# Designing a nanobody against the toxin RelE

The target is the addiction module toxin RelE from the Parcubacteria group. The binder is a nanobody, and both chains are numbered sequentially, without an antibody numbering scheme.

Target sequence: MRVLYSSRFLQSFGKLPVKIQDEFRRREDIFRRNPFDPILKTHKLKDRSDWAFLVTYEIRVIFIFRKDLFRFLDIGDHSIYRNK

Starting binder: QVQLVESGGGLVQAGGSLRLSCAASGITEKYAFWGWYRQAPGKERELVAGIITEKKGQYYADSVKGRFTISRDNAKNTVYLQMNSLKPEDTAVYYCAAFGIGPGGKTYWGQGTQVTVSS

Predicted complex (target, then binder):
Amino acid sequence: MRVLYSSRFLQSFGKLPVKIQDEFRRREDIFRRNPFDPILKTHKLKDRSDWAFLVTYEIRVIFIFRKDLFRFLDIGDHSIYRNK
Amino acid sequence: QVQLVESGGGLVQAGGSLRLSCAASGITEKYAFWGWYRQAPGKERELVAGIITEKKGQYYADSVKGRFTISRDNAKNTVYLQMNSLKPEDTAVYYCAAFGIGPGGKTYWGQGTQVTVSS
């Protein structure tokens, strides 16, 4: 598995509290082992080509993928869905 | 082991300028993001400026756009924050951070440098 991080993702990640940044790292370890692990609640977004997984109850990552190449597009609360 | 060392803080009059430096050591991987953060007393730490490459991925908080410039010198493994037209509300401890993203990635923080802007 190869993961790429968009500039938008990196910017949003930098704004998150350290506690949430640390939780993302734990969730990414799970994601790298199995993107569809039940704890992640991974799902395709309705009427969109991107997917989401949960970091916390309030914070998710949106991403796209093809084969084993994943691109993390953004991280944050529900407002990130409005960015396309 | 990654170490980040900030320098260039101090006392300056409103309207003045300062240049902060963040020198990194022990780095063998390329960081995905470097940031300057600040924390004023009683407030939360906020991202002020960020940079991904020497030419791309600059981010600025609205409160500093047009006044602050972040830059990176890969040969010196150093990130700079040029702060112009300083205001009393810019008074804070400024922290450098580097984000190692991916397996085994960590966020590295400097110890901070005080910037005080007098009216």

The site is a mostly helical face running from target Ser7 to Arg32, plus the strand residues Val3 and Tyr5. All structures and outcomes here are computed, and none is measured. Each trial makes swaps in the binder and is compared with the parent sequence, the best design so far.

## Trial 1

Problem: What happens to binding when the binder carries Phe33→Asn, Ile52→Tyr and Gly105→Pro?

Solution: Predicted binding deteriorates. In the parent, CDR2's Ile52 rests on target Ser7 and Leu10, CDR1's Phe33 grazes Leu10, and CDR3's Gly105 makes a backbone hydrogen bond to Arg25. The variant cannot be placed reliably, so its contacts and the cause are uncertain.

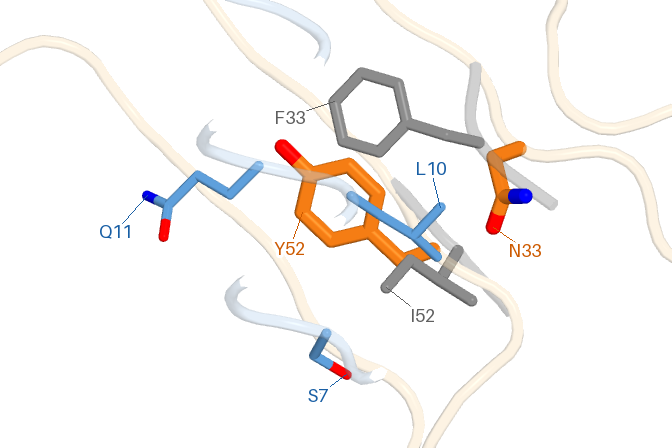
Ile52→Tyr and Phe33→Asn overlaid on the parent's pose near Ser7, Leu10 and Gln11, with old side chains gray, new ones orange and target residues blue. Dashes in these pictures mark polar contacts in a single prediction; the text counts only contacts that most of the models share.

## Trial 2

Problem: Does Lys55→Asp render the binder less effective?

Solution: No, it is predicted to be more effective, and the swap is kept. Lys55 in CDR2 has no lasting contact, whereas aspartate hydrogen-bonds to target Ser7. A short carboxylate plausibly suits that hydroxyl better than a long, flexible amine.

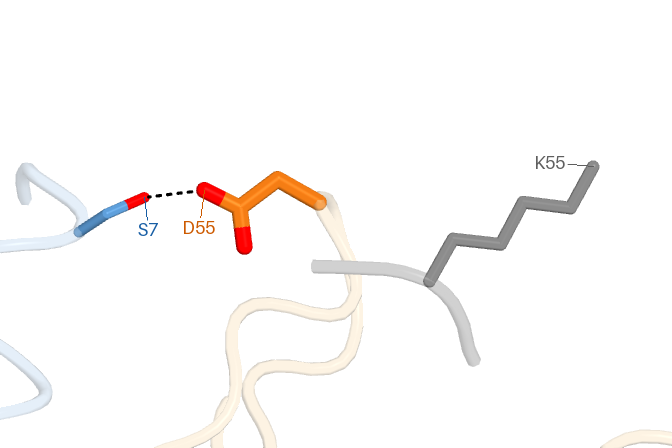
Lys55→Asp beside target Ser7, with the parent overlaid on the new pose.

## Trial 3

Problem: Is it correct to say that the Ile52→Val variant outperforms the parent sequence?

Solution: Correct; it binds better in the prediction and becomes the parent. Valine still covers target Ser7 and Leu10. Binder Phe33 gains packing on target Gln11, and Phe99 on Gly14, though Asp55 loses its hydrogen bond. One carbon fewer may let neighbours settle closer.

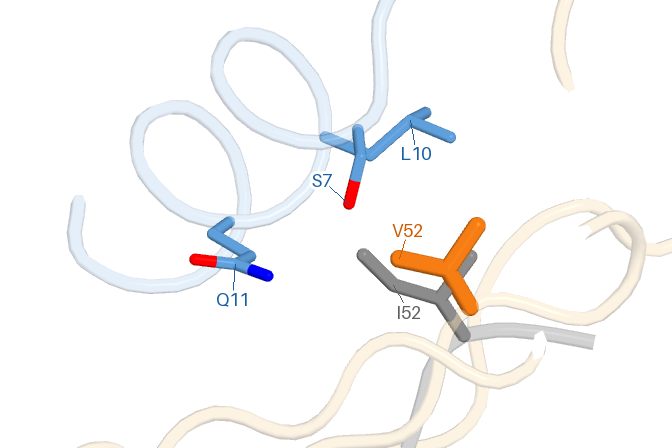
Ile52→Val with target Ser7, Leu10 and Gln11.

## Trial 4

Problem: Does Thr28→Ile improve complementarity at the interface?

Solution: Yes, modelled binding improves, and the swap stays. Neither residue at this CDR1 position holds a target contact, so the effect is presumably indirect. Framework Tyr37 gains a hydrogen bond to target Gln21 and Asp55 regains Ser7, while Ile101 leaves target Phe13.

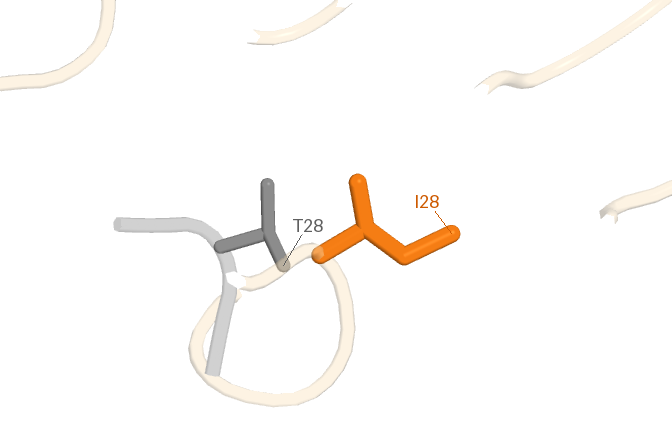
Thr28→Ile, with no target residue close enough to draw.

## Trial 5

Problem: Is complex formation favored or disfavored by Ala32→Val?

Solution: It is strongly disfavored in the prediction. Alanine in CDR1 sits against target Leu10, a contact valine fails to keep. Binder Val52 also loses target Ser7, and Phe99 trades Gly14 for Gln21. Branching next to the backbone may disturb the loop.

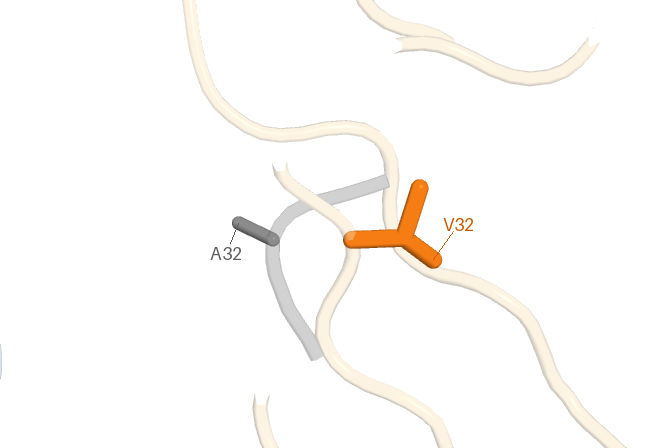
Ala32→Val, with the parent overlaid on the new pose and no target residue near enough to draw.

## Trial 6

Problem: Do Gly57→Gln, Ile101→Trp and Gly105→Trp together hurt or help binding?

Solution: They are predicted to hurt greatly. Gln57 adds a hydrogen bond to target Gln11, and Trp105 reaches Tyr5, Phe13, Phe24 and Glu28. However, Trp101 only skims target Tyr5, where isoleucine packed, and binder Gly100 loses its backbone bond to Arg25. Two tryptophans may overcrowd CDR3.

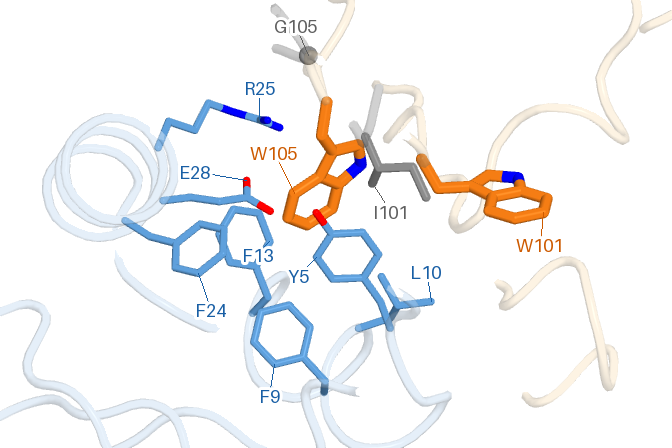
Gly105→Trp and Ile101→Trp near target Tyr5, Phe13, Phe24 and Glu28.

## Trial 7

Problem: What happens to binding with Gly57→Ser, Pro103→Gly and Gly105→Leu?

Solution: Binding probably improves, and all three carry forward. Ser57 hydrogen-bonds to target Ser7 and Gln11. Leu105 nestles against target Tyr5, Phe13 and Phe24, its backbone bonding to Tyr5 and Glu28. These gains seem to outweigh losing proline's packing on target Arg32 and backbone bonds to Arg25, although no single swap can be credited.

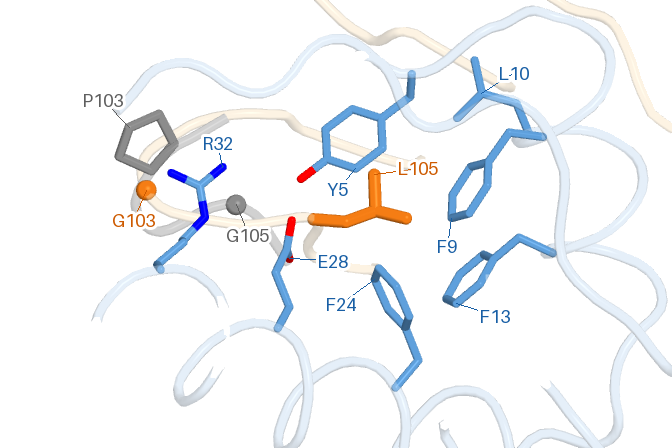
Gly105→Leu and Pro103→Gly near target Tyr5, Phe13, Phe24 and Arg32, with the parent overlaid on the new pose.

## Trial 8

Problem: Do Val52→Asn, Phe99→Thr and Leu105→Ile render the binder less effective?

Solution: Yes, much less effective by prediction. Asn52 hydrogen-bonds to target Ser7 but gives up Leu10 and Gln11. Thr99 in CDR3 abandons target Phe13 and Gly14. Ile105 keeps leucine's contacts and adds target Phe9, so lost nonpolar packing at the other two positions is the likelier cause.

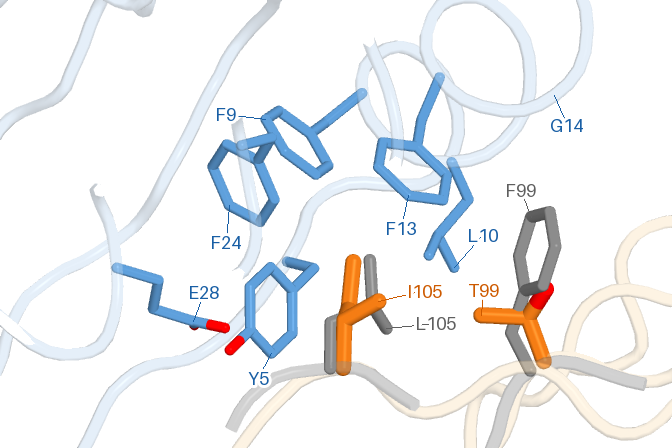
Leu105→Ile and Phe99→Thr near target Tyr5, Phe9, Phe13 and Gly14.

## Trial 9

Problem: Is it correct that the variant with Tyr59→Arg, Phe99→Tyr and Thr107→Asp outperforms the parent sequence?

Solution: Incorrect; its computed binding is far poorer. Arg59 keeps tyrosine's packing on target Lys15 and adds Gln11. Tyr99 hydrogen-bonds to target Gln21 but leaves Gly14. Asp107 replaces threonine's hydrogen bond to target Arg25 with a salt bridge, yet lies near Asp22, whose like charge may offset the gain.

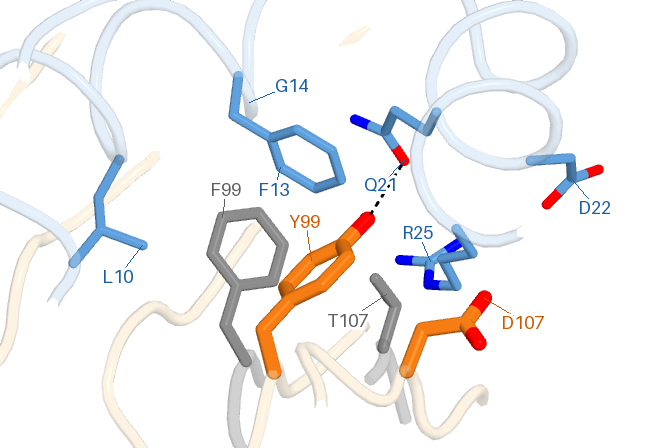
Phe99→Tyr and Thr107→Asp near target Gly14, Gln21, Asp22 and Arg25.

## Trial 10

Problem: Do Gln58→Leu, Tyr59→Asp and Gly104→Asn improve complementarity?

Solution: No, predicted binding worsens. Leu58 loses a faint contact with target Gln11, and Asn104 brushes only Tyr5, where glycine also brushed Glu28 and Arg32. Asp59 exchanges packing on target Lys15 for a salt bridge, which may barely repay the cost of shedding water.

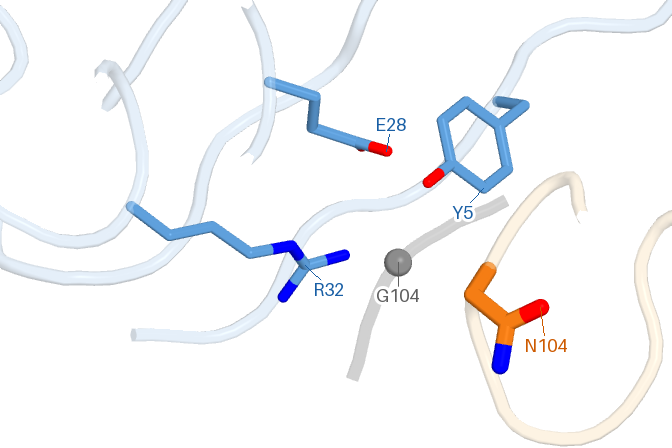
Gly104→Asn with target Tyr5, Glu28 and Arg32.

## Trial 11

Problem: Is complex formation favored or disfavored by Tyr31→Ile, Ala32→Leu and Ile101→Asn?

Solution: The model favors it, and all three are adopted. Position 31 makes no stable contact either way, and Asn101 preserves packing on target Tyr5. Leu32 keeps target Leu10 and extends to Tyr5. Branching farther out than valine may give it reach without disturbing the loop, though its contribution is not isolated.

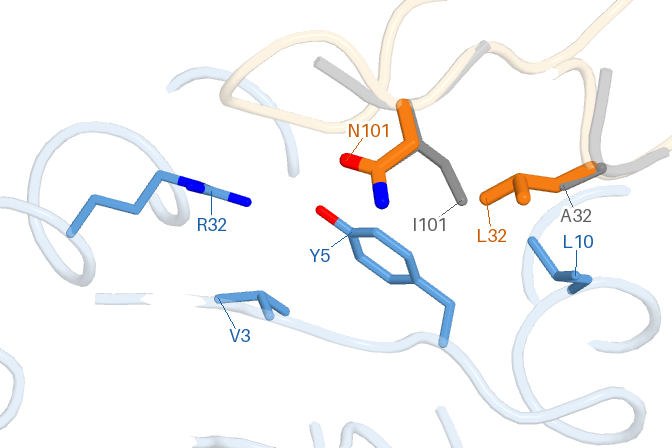
Ala32→Leu and Ile101→Asn near target Tyr5 and Leu10.

## Trial 12

Problem: Does Tyr59→Arg alone hurt or help binding?

Solution: Neither, according to the prediction, so the parent stays. Arginine still lies along target Lys15 despite their like charges, while binder Phe33 loses Gln11 and Ser57 loses Ser7. This tolerance suggests that the other swaps drove the decline in trial 9.

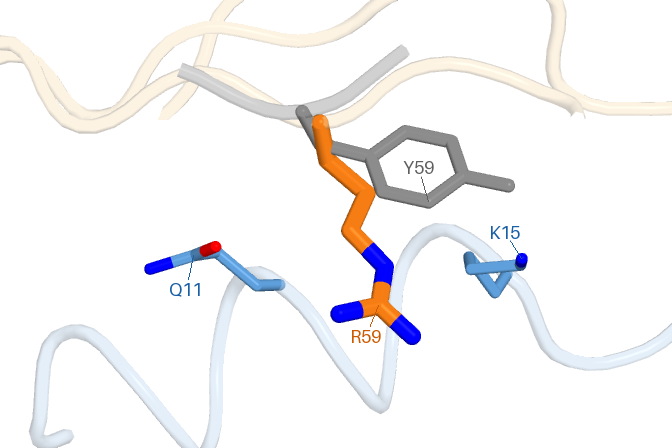
Tyr59→Arg with target Gln11 and Lys15.

## Trial 13

Problem: What happens to binding when the binder carries Gln58→Asn?

Solution: Binding probably stays level, and the swap is not kept. Both amides in CDR2 merely graze target Gln11, so length seems unimportant. Binder Leu105 loses a backbone bond to target Arg25, present again in this parent, at no evident cost.

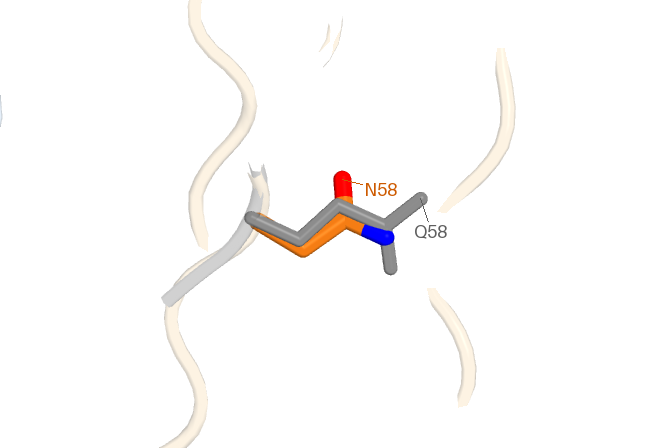
Gln58→Asn, with no target residue close enough to draw.

## Trial 14

Problem: Do Phe33→Leu, Val52→Ile and Leu105→Ile render the binder less effective?

Solution: No; it is predicted to be about equally effective, and the parent remains. Leu33 holds target Leu10 but not Gln11, and Ile52 matches valine's contacts. Ile105 retains the three target aromatics, with only the backbone bond to Glu28. Added packing by binder Tyr37 and Tyr59 may balance the losses.

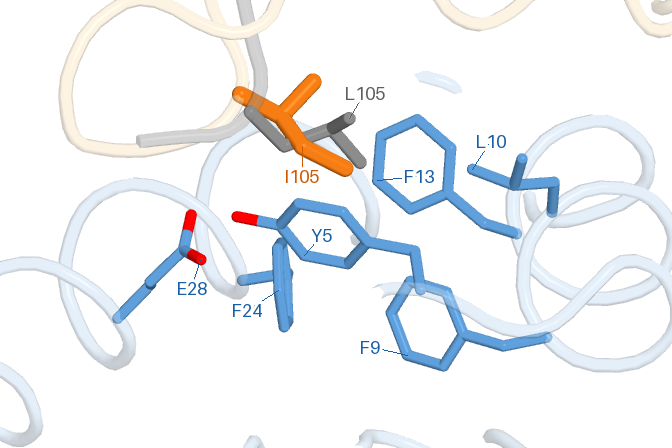
Leu105→Ile with target Tyr5, Phe13, Phe24 and Glu28.

## Trial 15

Problem: Is it correct that the variant with Phe99→His, Gly104→Tyr and Thr107→Asp outperforms the parent sequence?

Solution: Incorrect; it underperforms in the model. His99 keeps target Phe13 but loses Gly14, Tyr104 finds no lasting partner, and Asp107 again pairs with Arg25 close to Asp22. Binder Asn101 and the Leu105 backbone both let go of target Tyr5, suggesting that CDR3 shifts.

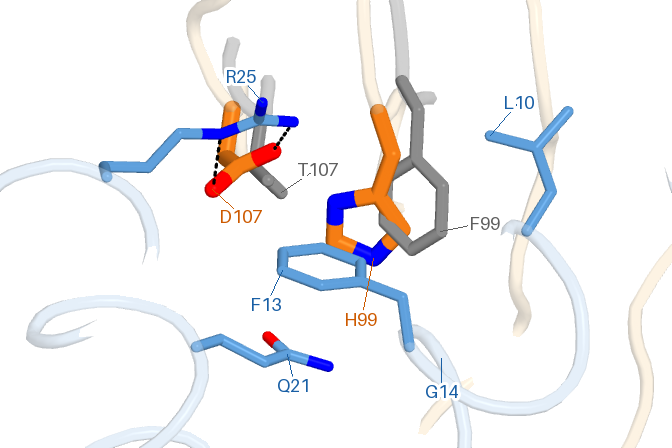
Thr107→Asp and Phe99→His near target Phe13, Gly14 and Arg25.

## Trial 16

Problem: Do Tyr59→Lys, Phe99→Tyr and Gly104→Ala improve complementarity?

Solution: No, computed binding worsens. Lys59 keeps the packing on target Lys15 but brings a like charge, and Ala104 touches the target only lightly. Tyr99 again gains a hydrogen bond to target Gln21 and loses Gly14. That trade may be poor, though the swaps cannot be separated.

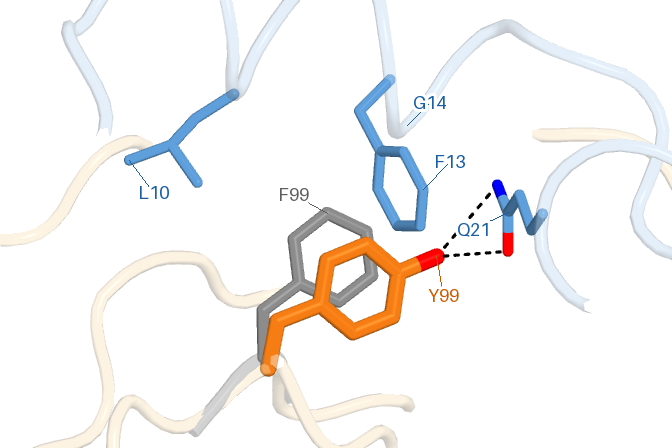
Phe99→Tyr with target Phe13, Gly14 and Gln21.

## Trial 17

Problem: Is complex formation favored or disfavored by Val52→Phe?

Solution: The prediction disfavors it. The ring keeps target Leu10 and Gln11 but loses Ser7. Binder Phe33 comes off target Leu10 and Gln11, and framework Leu47 off Lys15. The extra bulk apparently displaces its neighbours.

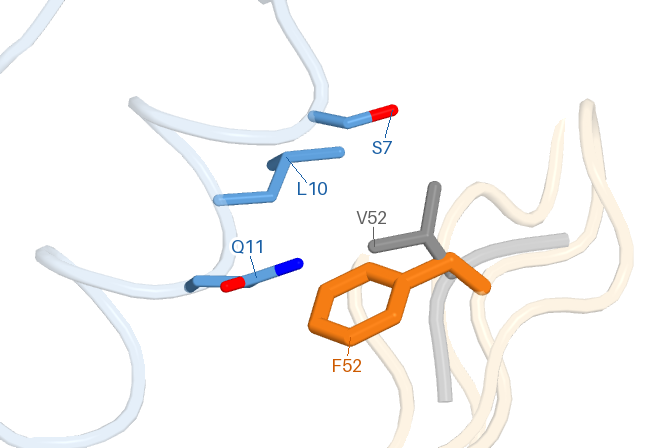
Val52→Phe with target Ser7, Leu10 and Gln11.

## Trial 18

Problem: Do Val52→Leu, Leu105→Gln and Thr107→Leu hurt or help binding?

Solution: They hurt predicted binding severely. Leu52 loses target Gln11, and Leu107 packs against Gln21 and Arg25 without threonine's hydrogen bond. Gln105 forfeits the aromatic contacts and backbone bonds, only skimming target Arg25. A polar amide likely suits that nonpolar patch poorly.

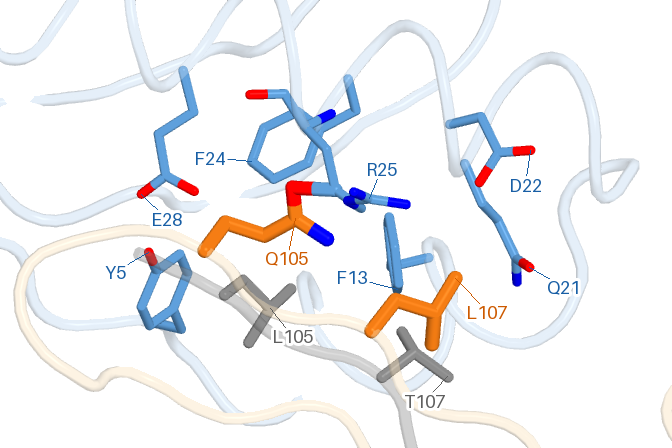
Leu105→Gln and Thr107→Leu near target Tyr5, Phe13, Phe24 and Arg25.

## Trial 19

Problem: What happens to binding with Phe33→Gly, Ser57→Asn and Leu105→Gly?

Solution: Predicted binding deteriorates sharply. No trustworthy pose emerges, so the new contacts are unknown. The glycines remove side chains that covered target Leu10, Gln11 and the aromatic patch, a plausible cause. The swap at 57 also replaces the hydroxyl serving target Ser7 and Gln11.

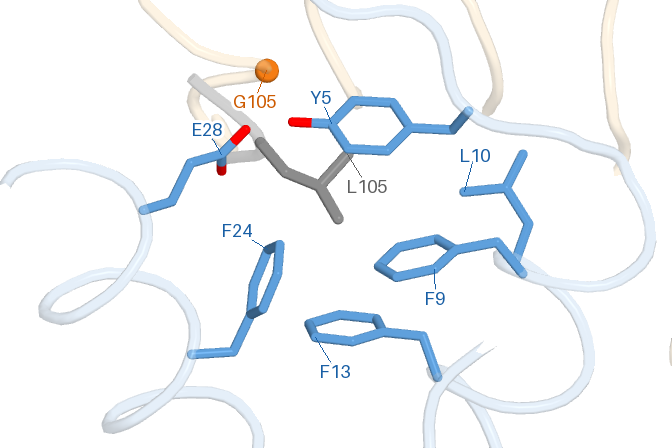
Leu105→Gly with target Tyr5, Phe13 and Phe24.

## What this target wants from a binder

The best design comes from trial 11. It has a confidently modelled interface and is predicted to bind far better than the start. It carries Thr28→Ile, Tyr31→Ile, Ala32→Leu, Ile52→Val, Lys55→Asp, Gly57→Ser, Ile101→Asn, Pro103→Gly and Gly105→Leu.

Final binder: QVQLVESGGGLVQAGGSLRLSCAASGIIEKILFWGWYRQAPGKERELVAGIVTEDKSQYYADSVKGRFTISRDNAKNTVYLQMNSLKPEDTAVYYCAAFGNGGGLKTYWGQGTQVTVSS

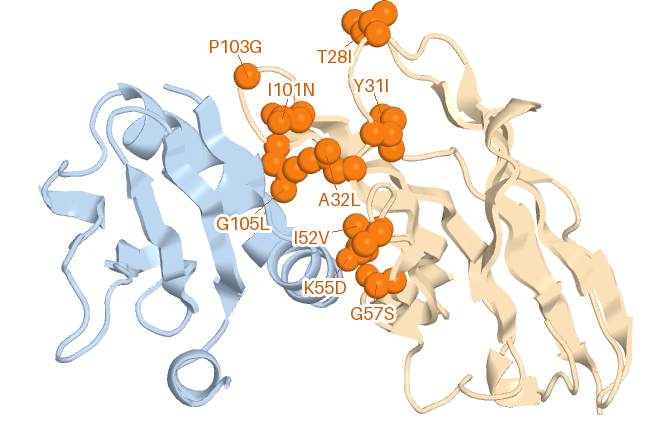
The final complex, with the target pale blue, the binder pale orange and changed side chains as orange spheres.

The predictions favor a nonpolar core. Leucine, or perhaps isoleucine, at binder position 105 fits against target Tyr5, Phe13 and Phe24. Binder Leu32, Phe33 and a compact Val52 surround target Leu10, while Phe99 covers Phe13 and Gly14.

Around this core they favor short polar side chains: binder Asp55 and Ser57 for target Ser7, Ser57 also for Gln11, and Thr107 for Arg25. Framework Tyr37 hydrogen-bonds to target Gly14 and Gln21, and Trp109 rests on Val18. Binder position 58 tolerates asparagine, and 59 tolerates arginine.

The clearest swaps to avoid are valine at binder position 32 and phenylalanine at 52. Evidence from combined swaps, which is less certain, also argues against replacing Phe99 or Gly104, paired tryptophans in CDR3, glutamine or glycine at 105, and aspartate at 59 or 107, even where a salt bridge forms.